Client: How does an antibody grip a patch of strands and loops where oily side chains sit among polar and charged ones? That is the problem posed by trehalose synthase from Klebsiella pneumoniae, and I am starting from an Fv.

The target sequence, possibly a single domain: MFGRGDFEVLEVKNPSVFAFVRSSAEEVVLVVNNLSRFSQPAALELGRFAGKVPIELVGRVPFPSIETQPYPLALGPHGFYWFRLEESA

The starting heavy and light chains: VH: EVQLVESGGGLVQPGGSLRLSCAASGFTSSFIDAHWVRQAPGQGLEWVAYIGTLIGSTSYADSVKGRFTISADTSKNTAYLQMNSLRAEDTAVYYCARNRFYRGPGGVYGSPGYWGQGTLVTVSS VL: DIQMTQSPSSLSASVGDRVTITCRASQSSSISVAWYQQKPGKAPKLLIYSTDILLSGVPSRFSGSRSGTDFTLTISSLQPEDFATYYCQQSAYFFSPATFGQGTKVEIK

Backbone model:
Amino acid sequence: MFGRGDFEVLEVKNPSVFAFVRSSAEEVVLVVNNLSRFSQPAALELGRFAGKVPIELVGRVPFPSIETQPYPLALGPHGFYWFRLEESA
Amino acid sequence: EVQLVESGGGLVQPGGSLRLSCAASGFTSSFIDAHWVRQAPGQGLEWVAYIGTLIGSTSYADSVKGRFTISADTSKNTAYLQMNSLRAEDTAVYYCARNRFYRGPGGVYGSPGYWGQGTLVTVSS
Amino acid sequence: DIQMTQSPSSLSASVGDRVTITCRASQSSSISVAWYQQKPGKAPKLLIYSTDILLSGVPSRFSGSRSGTDFTLTISSLQPEDFATYYCQQSAYFFSPATFGQGTKVEIK
């Protein structure tokens, strides 16, 4: 369903980090990319998704629940995360 | 059995055009990205182009920018390479490839892990 | 962009020999490397990803390692089916080109 969903680039203070959200009626996908050859931190403004759990899609691994404060991630060189945002159980 | 099958190669004059296709079958996961990688006779591998399907992102080797266009049709599980203004140095076997993804420190990473058999493009007078 | 300089460009070896191929990254940034085997007329075949992890089905005589900016593919005891050309490649990532070394041809002595 990605070809028909809304698309939004997230503002991130770290200029080496490119993040976006694709939303549809069925799912919300968050992608966070480190465009740098060095490890980079990111703090994402995800408060509108508070209460949702990012599920990392390659490994199917849950990450800490989203809250209203900036969401911290550390990314390795050229690393990225690909999440589905799911309701908590 | 995952398969990638390239087609559309052939003999073309300098300045001409060709369109390559890369059809995939046997994948259980979504069509996320594709590469084109070429190999001139007796030479090593040269990356040519990348497409990511999530946002339609593309990147190209400097040697082909402005002349080649990568595209994808996710409904047909197929990637394409439109090659215009062809030159003799574009003569090569063209492979399509898809990344295998793995989790590493600080994120997900990928390397081309699924490859087609290649299609030959010959640019000659 | 990081360049991958592969050495040697070719080598001759006998069955049973220990073979070592090196790929040097042009910069000291953290990266990982994949290794490929290619036989004449065939597509490249992924052997090792993430510097040192063997793909399922790859014989244990293959191994990968890293020291600083130097990445190494080792074949502990060369077999007849291992005569091929080997490439290193900086691990691909979203939006980035996949950079290959120039290749190392392993030939029968």

Consultant: Burying oily surface generally pays, provided polar groups stripped of water find new partners. All structures and outcomes here are model-based predictions, untested by experiment. Numbering runs sequentially along each chain. The starting Fv, which has no reliably predicted pose, is our reference until a design beats it.

Client: If the binder carried heavy G107V and V108I with light S30A, would its binding get stronger?

Consultant: No, it is predicted to weaken. The changes add hydrophobic bulk to CDR-H3 and remove a hydroxyl from CDR-L1, but neither version docks convincingly, so contacts cannot tell us why.

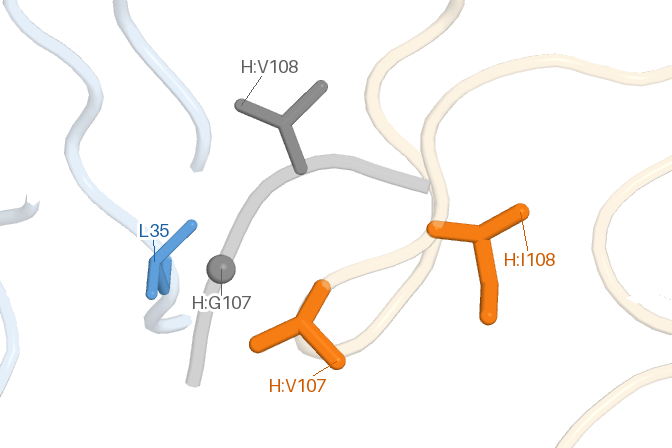
Heavy G107V and V108I near target L35, with the old binder overlaid on the new pose; close-ups show old side chains in gray, new ones in orange and target residues in blue. Here and below, any dashes link polar atoms that lie close in one sampled model; the text counts only contacts that most of the models share.

Client: Does light S30Y alone make the binder stickier?

Consultant: No, less sticky, by prediction. A large aromatic replaces the small CDR-L1 serine, and the pose remains uncertain.

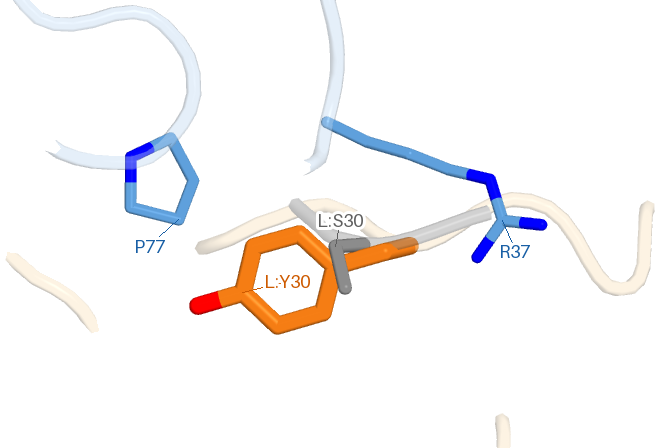
Light S30Y near target R37 and P77, with the old binder overlaid on the new pose.

Client: Describe what heavy Y109L does to affinity.

Consultant: Predicted affinity falls. This CDR-H3 position stays hydrophobic but gives up its ring and hydroxyl. Without a trustworthy pose, I cannot say which matters.

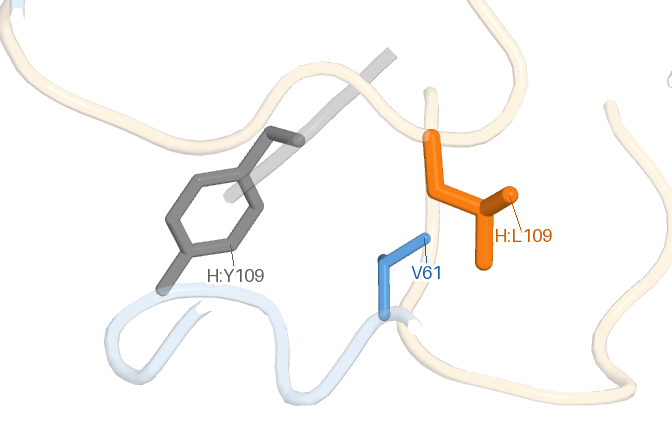
Heavy Y109L near target V61, with the old binder overlaid on the new pose.

Client: Suppose the reference acquires heavy Y102S and P105A with light S30T. Which way would binding move?

Consultant: Downward, most likely. CDR-H3 loses an aromatic and a rigid proline, while CDR-L1 gains a methyl group. No dependable interface emerges to explain the result.

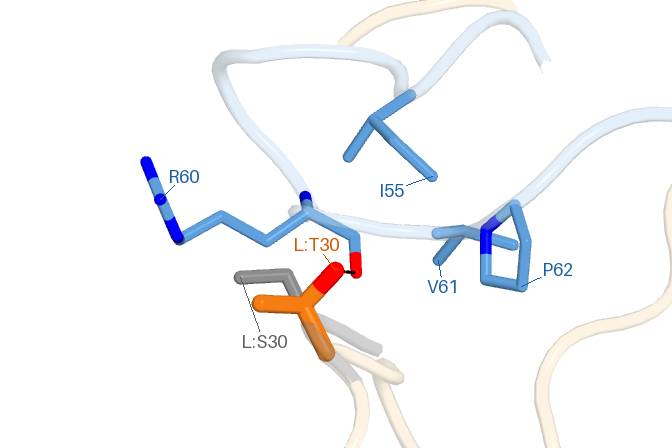
Light S30T near target I55, R60, V61 and P62, with the old binder overlaid on the new pose.

Client: Should I expect heavy R100P with light A98V to leave binding intact, or change it?

Consultant: Expect a change for the worse. Proline removes a positive charge and constrains the CDR-H3 backbone, and valine enlarges a CDR-L3 side chain. The binder's placement is still unresolved.

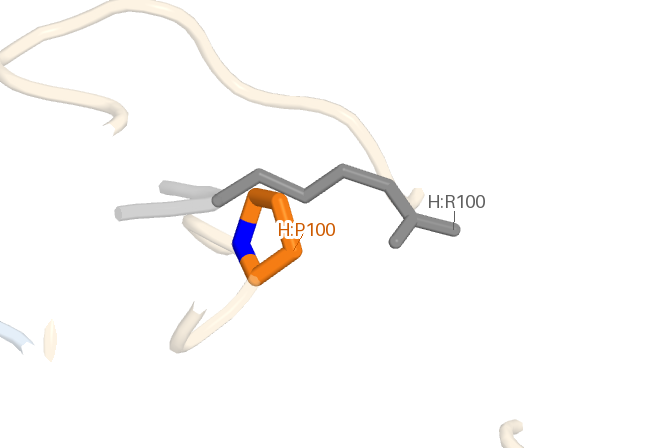
Heavy R100P, with the old binder overlaid on the new pose and no target residue near enough to draw.

Client: Do heavy Y102M and Y109E leave binding intact?

Consultant: No, they are predicted to impair it. Two CDR-H3 rings give way to a flexible hydrophobic chain and an acid, again with no reliable contacts to interpret.

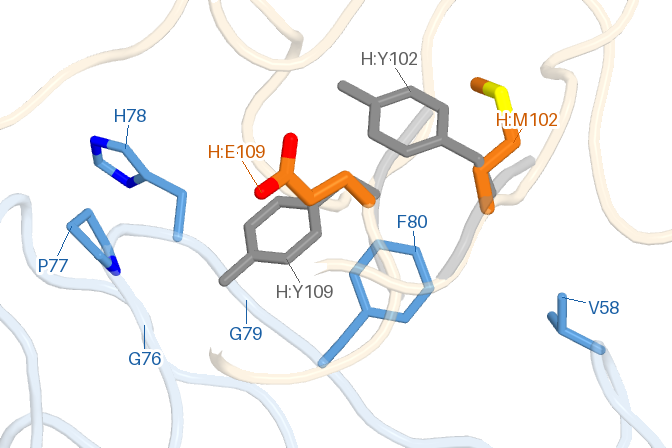
Heavy Y102M and Y109E with target V58 and the stretch from G76 to F80.

Client: Would heavy G106D, G107F and Y109N strengthen binding?

Consultant: No, the model has it weakening. Replacing two glycines narrows the shapes CDR-H3 can adopt, and another tyrosine goes. With the pose unsettled, no single change can be blamed.

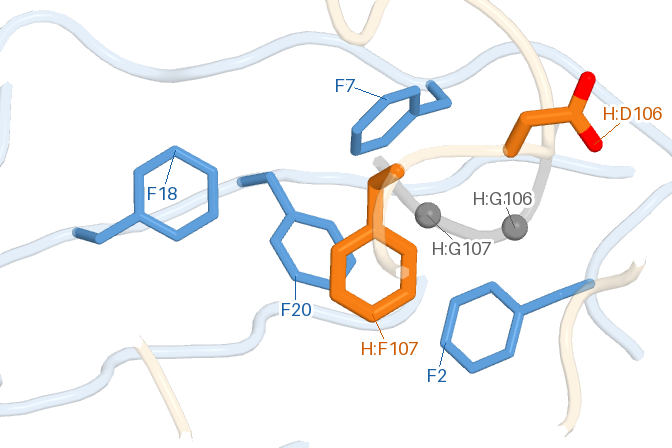
Heavy G106D and G107F near target F2, F7, F18 and F20, with the old binder overlaid on the new pose.

Client: Is the binder stickier with heavy V108E and light Y93V?

Consultant: No, it is computed to be less sticky. CDR-H3 gains an acid and CDR-L3 loses a ring, but the docking is too uncertain to supply a reason. The starting Fv remains the reference.

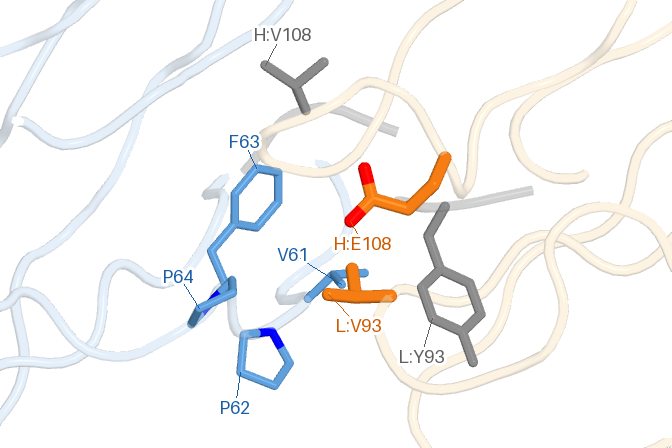
Heavy V108E and light Y93V near target V61, P62, F63 and P64, with the old binder overlaid on the new pose.

Client: What happens to affinity with heavy F31Y and V108Y?

Consultant: Predicted affinity rises sharply, and a well-defined pose appears where there was none. Heavy Y31, in CDR-H1, rests against target F2 and L57 and hydrogen-bonds to E27. Heavy Y108, in CDR-H3, lies against target E56, V58 and F80 and hydrogen-bonds to E56 and the G59 backbone. Its own backbone also pairs with that of target F80.

Tyrosine plausibly suits both spots because its ring covers oily surface while its hydroxyl satisfies a polar neighbor. The changes arrive together, so neither gets sole credit. This design becomes the reference.

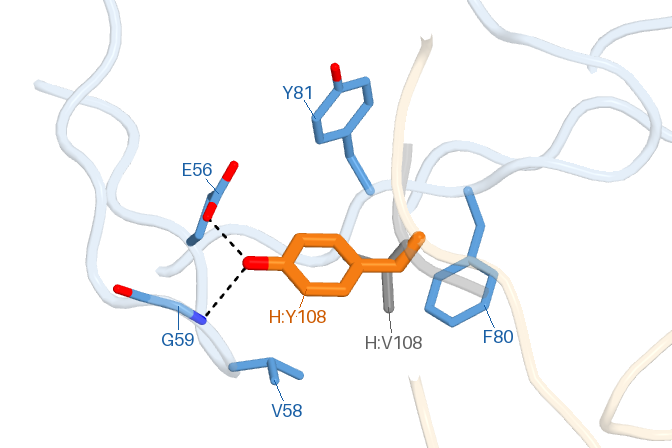
Heavy V108Y with target E56, V58, G59, F80 and Y81.

Client: If that reference acquires heavy G106N and Y109A with light F95W, where does binding go?

Consultant: Steeply downward, most likely, and the pose is no longer dependable. In the reference, heavy G106 makes a backbone-to-backbone hydrogen bond with target G76, and heavy Y109 covers target G76, H78 and G79. Light F95, in CDR-L3, has no consistent contact. Asparagine may disturb the close backbone approach, and alanine cannot cover what a ring does, but the three effects cannot be separated. We keep the reference.

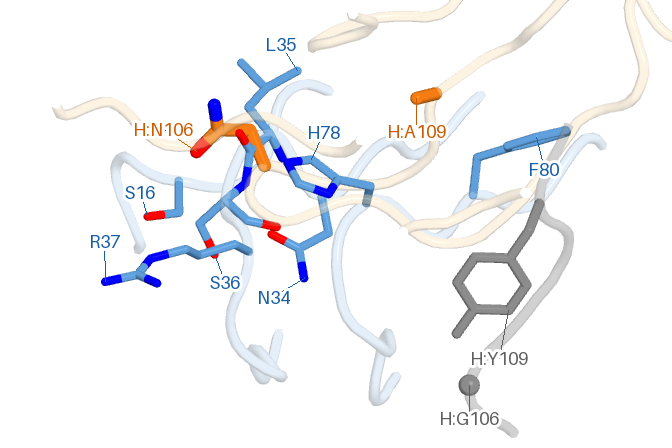
Heavy G106N and Y109A, overlaid on the earlier design's pose, near target S16, N34 to R37, H78 and F80.

Client: Should I expect light F94Y to change binding?

Consultant: Yes, for the better, according to the prediction. The CDR-L3 phenylalanine sits against target N33, F80 and W82. Tyrosine keeps the contact with both aromatics and hydrogen-bonds to N33 and W82. Since only a hydroxyl is added, the gain probably comes from satisfying polar groups beside the ring. This is the new reference.

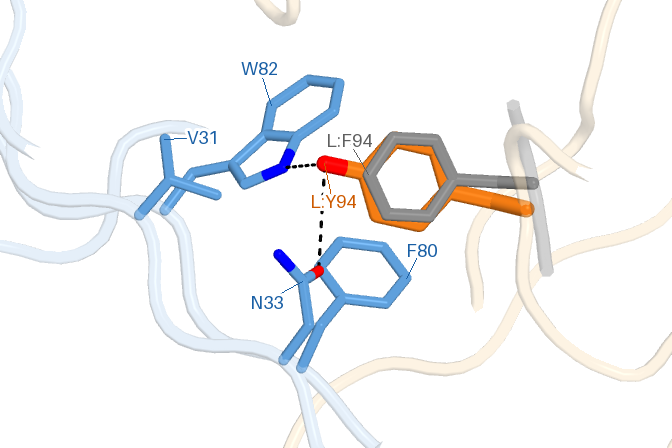
Light F94Y with target V31, N33, F80 and W82.

Client: Does heavy Y31K leave binding intact?

Consultant: No, predicted binding is severely impaired. The tyrosine touches target M1, F2 and L57 and hydrogen-bonds to E27, whereas lysine keeps only a salt bridge to E27. Elsewhere, heavy S57 picks up target F2 and heavy Y109 picks up P77, while heavy R103 stops nestling against E56. I infer that a charge pair cannot repay the lost hydrophobic contact here. The tyrosine stays.

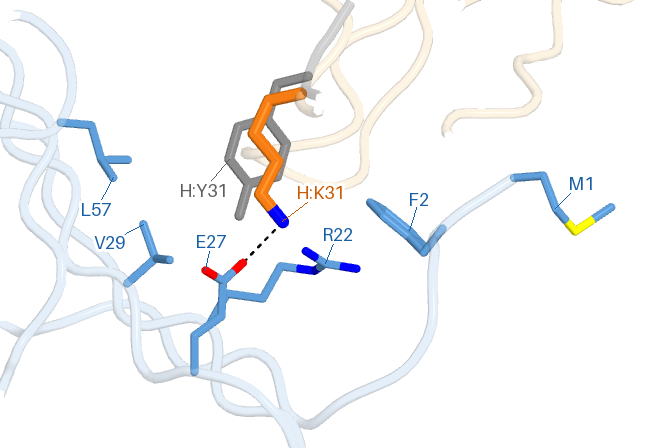
Heavy Y31K with target M1, F2, R22, E27, V29 and L57.

Client: If the binder carried heavy S29Y and S57I with light A92E, would binding get stronger?

Consultant: Yes, it is predicted to get stronger. Heavy position 29, in CDR-H1, goes from no lasting contact to lying against target V58 and W82, and heavy Y31 gains packing against target E27 and V29. Heavy position 57, in CDR-H2, has no stable contact either way. Light position 92, in CDR-L3, trades a backbone hydrogen bond to target H78 for a glancing touch. The new ring is the most visible explanation, though this design does not isolate it. All three changes enter the reference.

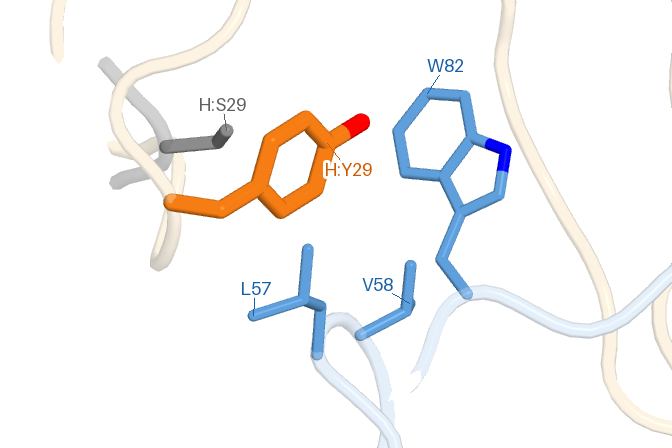
Heavy S29Y with target L57, V58 and W82.

Client: Do heavy G107P and light Y94W make it stickier?

Consultant: No, far less sticky in the model, and the pose shifts. Heavy G107 has a backbone hydrogen bond to target Y81; proline, which lacks a backbone NH, merely leans on that residue. Light W94 retains target N33 and F80 but loses both the hydrogen bond and the packing with W82. Heavy Y29 also leaves target V58, and heavy Y31 leaves V29 and L57. Either the stiffer loop or the larger ring could be displacing the binder. Neither change is kept.

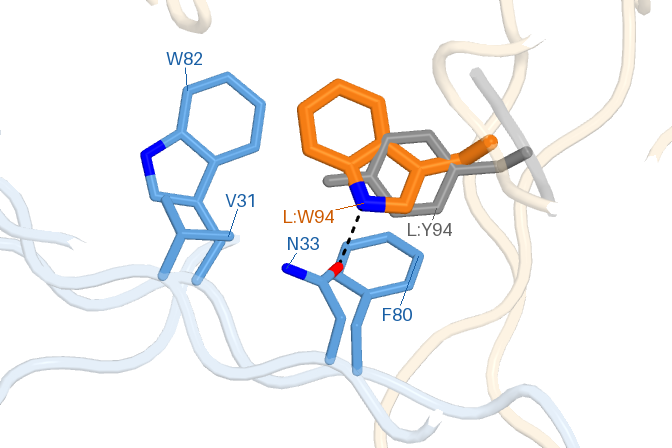
Light Y94W with target V31, N33, F80 and W82.

Client: How does affinity respond to heavy Y29G?

Consultant: Predicted affinity falls. Glycine gives up the tyrosine's contacts with target V58 and W82, and light F95 loses its contact with target L35. This single change supports a useful role for the ring, although a looser backbone may contribute too. The reference stands.

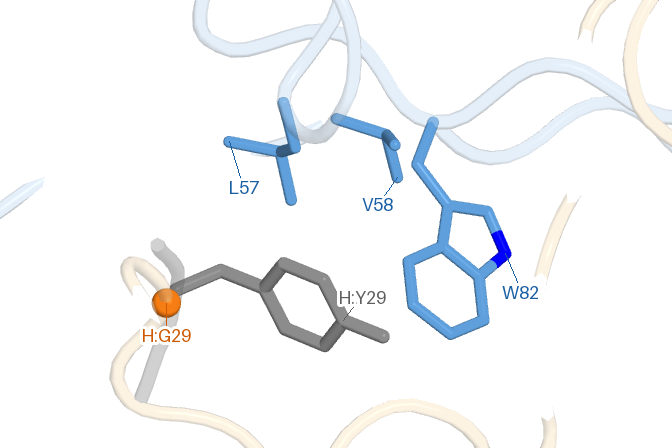
Heavy Y29G with target L57, V58 and W82.

Client: Which design is best overall?

Consultant: The one carrying heavy S29Y, F31Y, S57I and V108Y with light A92E and F94Y. It is predicted to bind far better than the start, with a confidently modelled interface.

Its sequences are: VH: EVQLVESGGGLVQPGGSLRLSCAASGFTYSYIDAHWVRQAPGQGLEWVAYIGTLIGITSYADSVKGRFTISADTSKNTAYLQMNSLRAEDTAVYYCARNRFYRGPGGYYGSPGYWGQGTLVTVSS VL: DIQMTQSPSSLSASVGDRVTITCRASQSSSISVAWYQQKPGKAPKLLIYSTDILLSGVPSRFSGSRSGTDFTLTISSLQPEDFATYYCQQSEYYFSPATFGQGTKVEIK

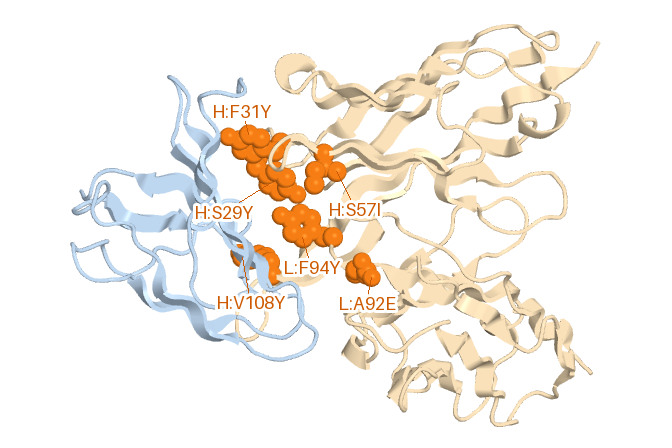
The whole final complex, with the target in pale blue, the binder in pale orange and side chains that differ from the start as orange spheres.

Client: So what does this target want from a binder?

Consultant: The predictions favor aromatic rings on its hydrophobic surface, with hydroxyls where a polar partner adjoins. That means tyrosine at heavy 31 for target F2, L57 and E27, at heavy 108 for target V58, F80 and E56, and at light 94 for target F80, W82 and N33. Heavy Y29 adds cover over target V58 and W82. Single changes support the choices at heavy 29, heavy 31 and light 94, while heavy 108 rests on a paired change and its contacts.

Around these, the model places heavy L54 on target V29, V31 and W82, heavy I55 on F20, and heavy F101 on F80 and W82. Heavy R103 forms a salt bridge with target E56, light Y93 and F95 meet L35, and light S30 hydrogen-bonds to H78 and the R37 backbone. These roles are inferred mainly from the final pose.

The predictions also favor keeping heavy G106 and G107 for their backbone hydrogen bonds, and heavy Y109 over the target loop around H78. They argue against trading the ring at heavy 31 for a positive charge or stripping the side chain from heavy 29. With less certainty, because those changes come in groups, they warn against replacing the two glycines or enlarging light 94 to tryptophan.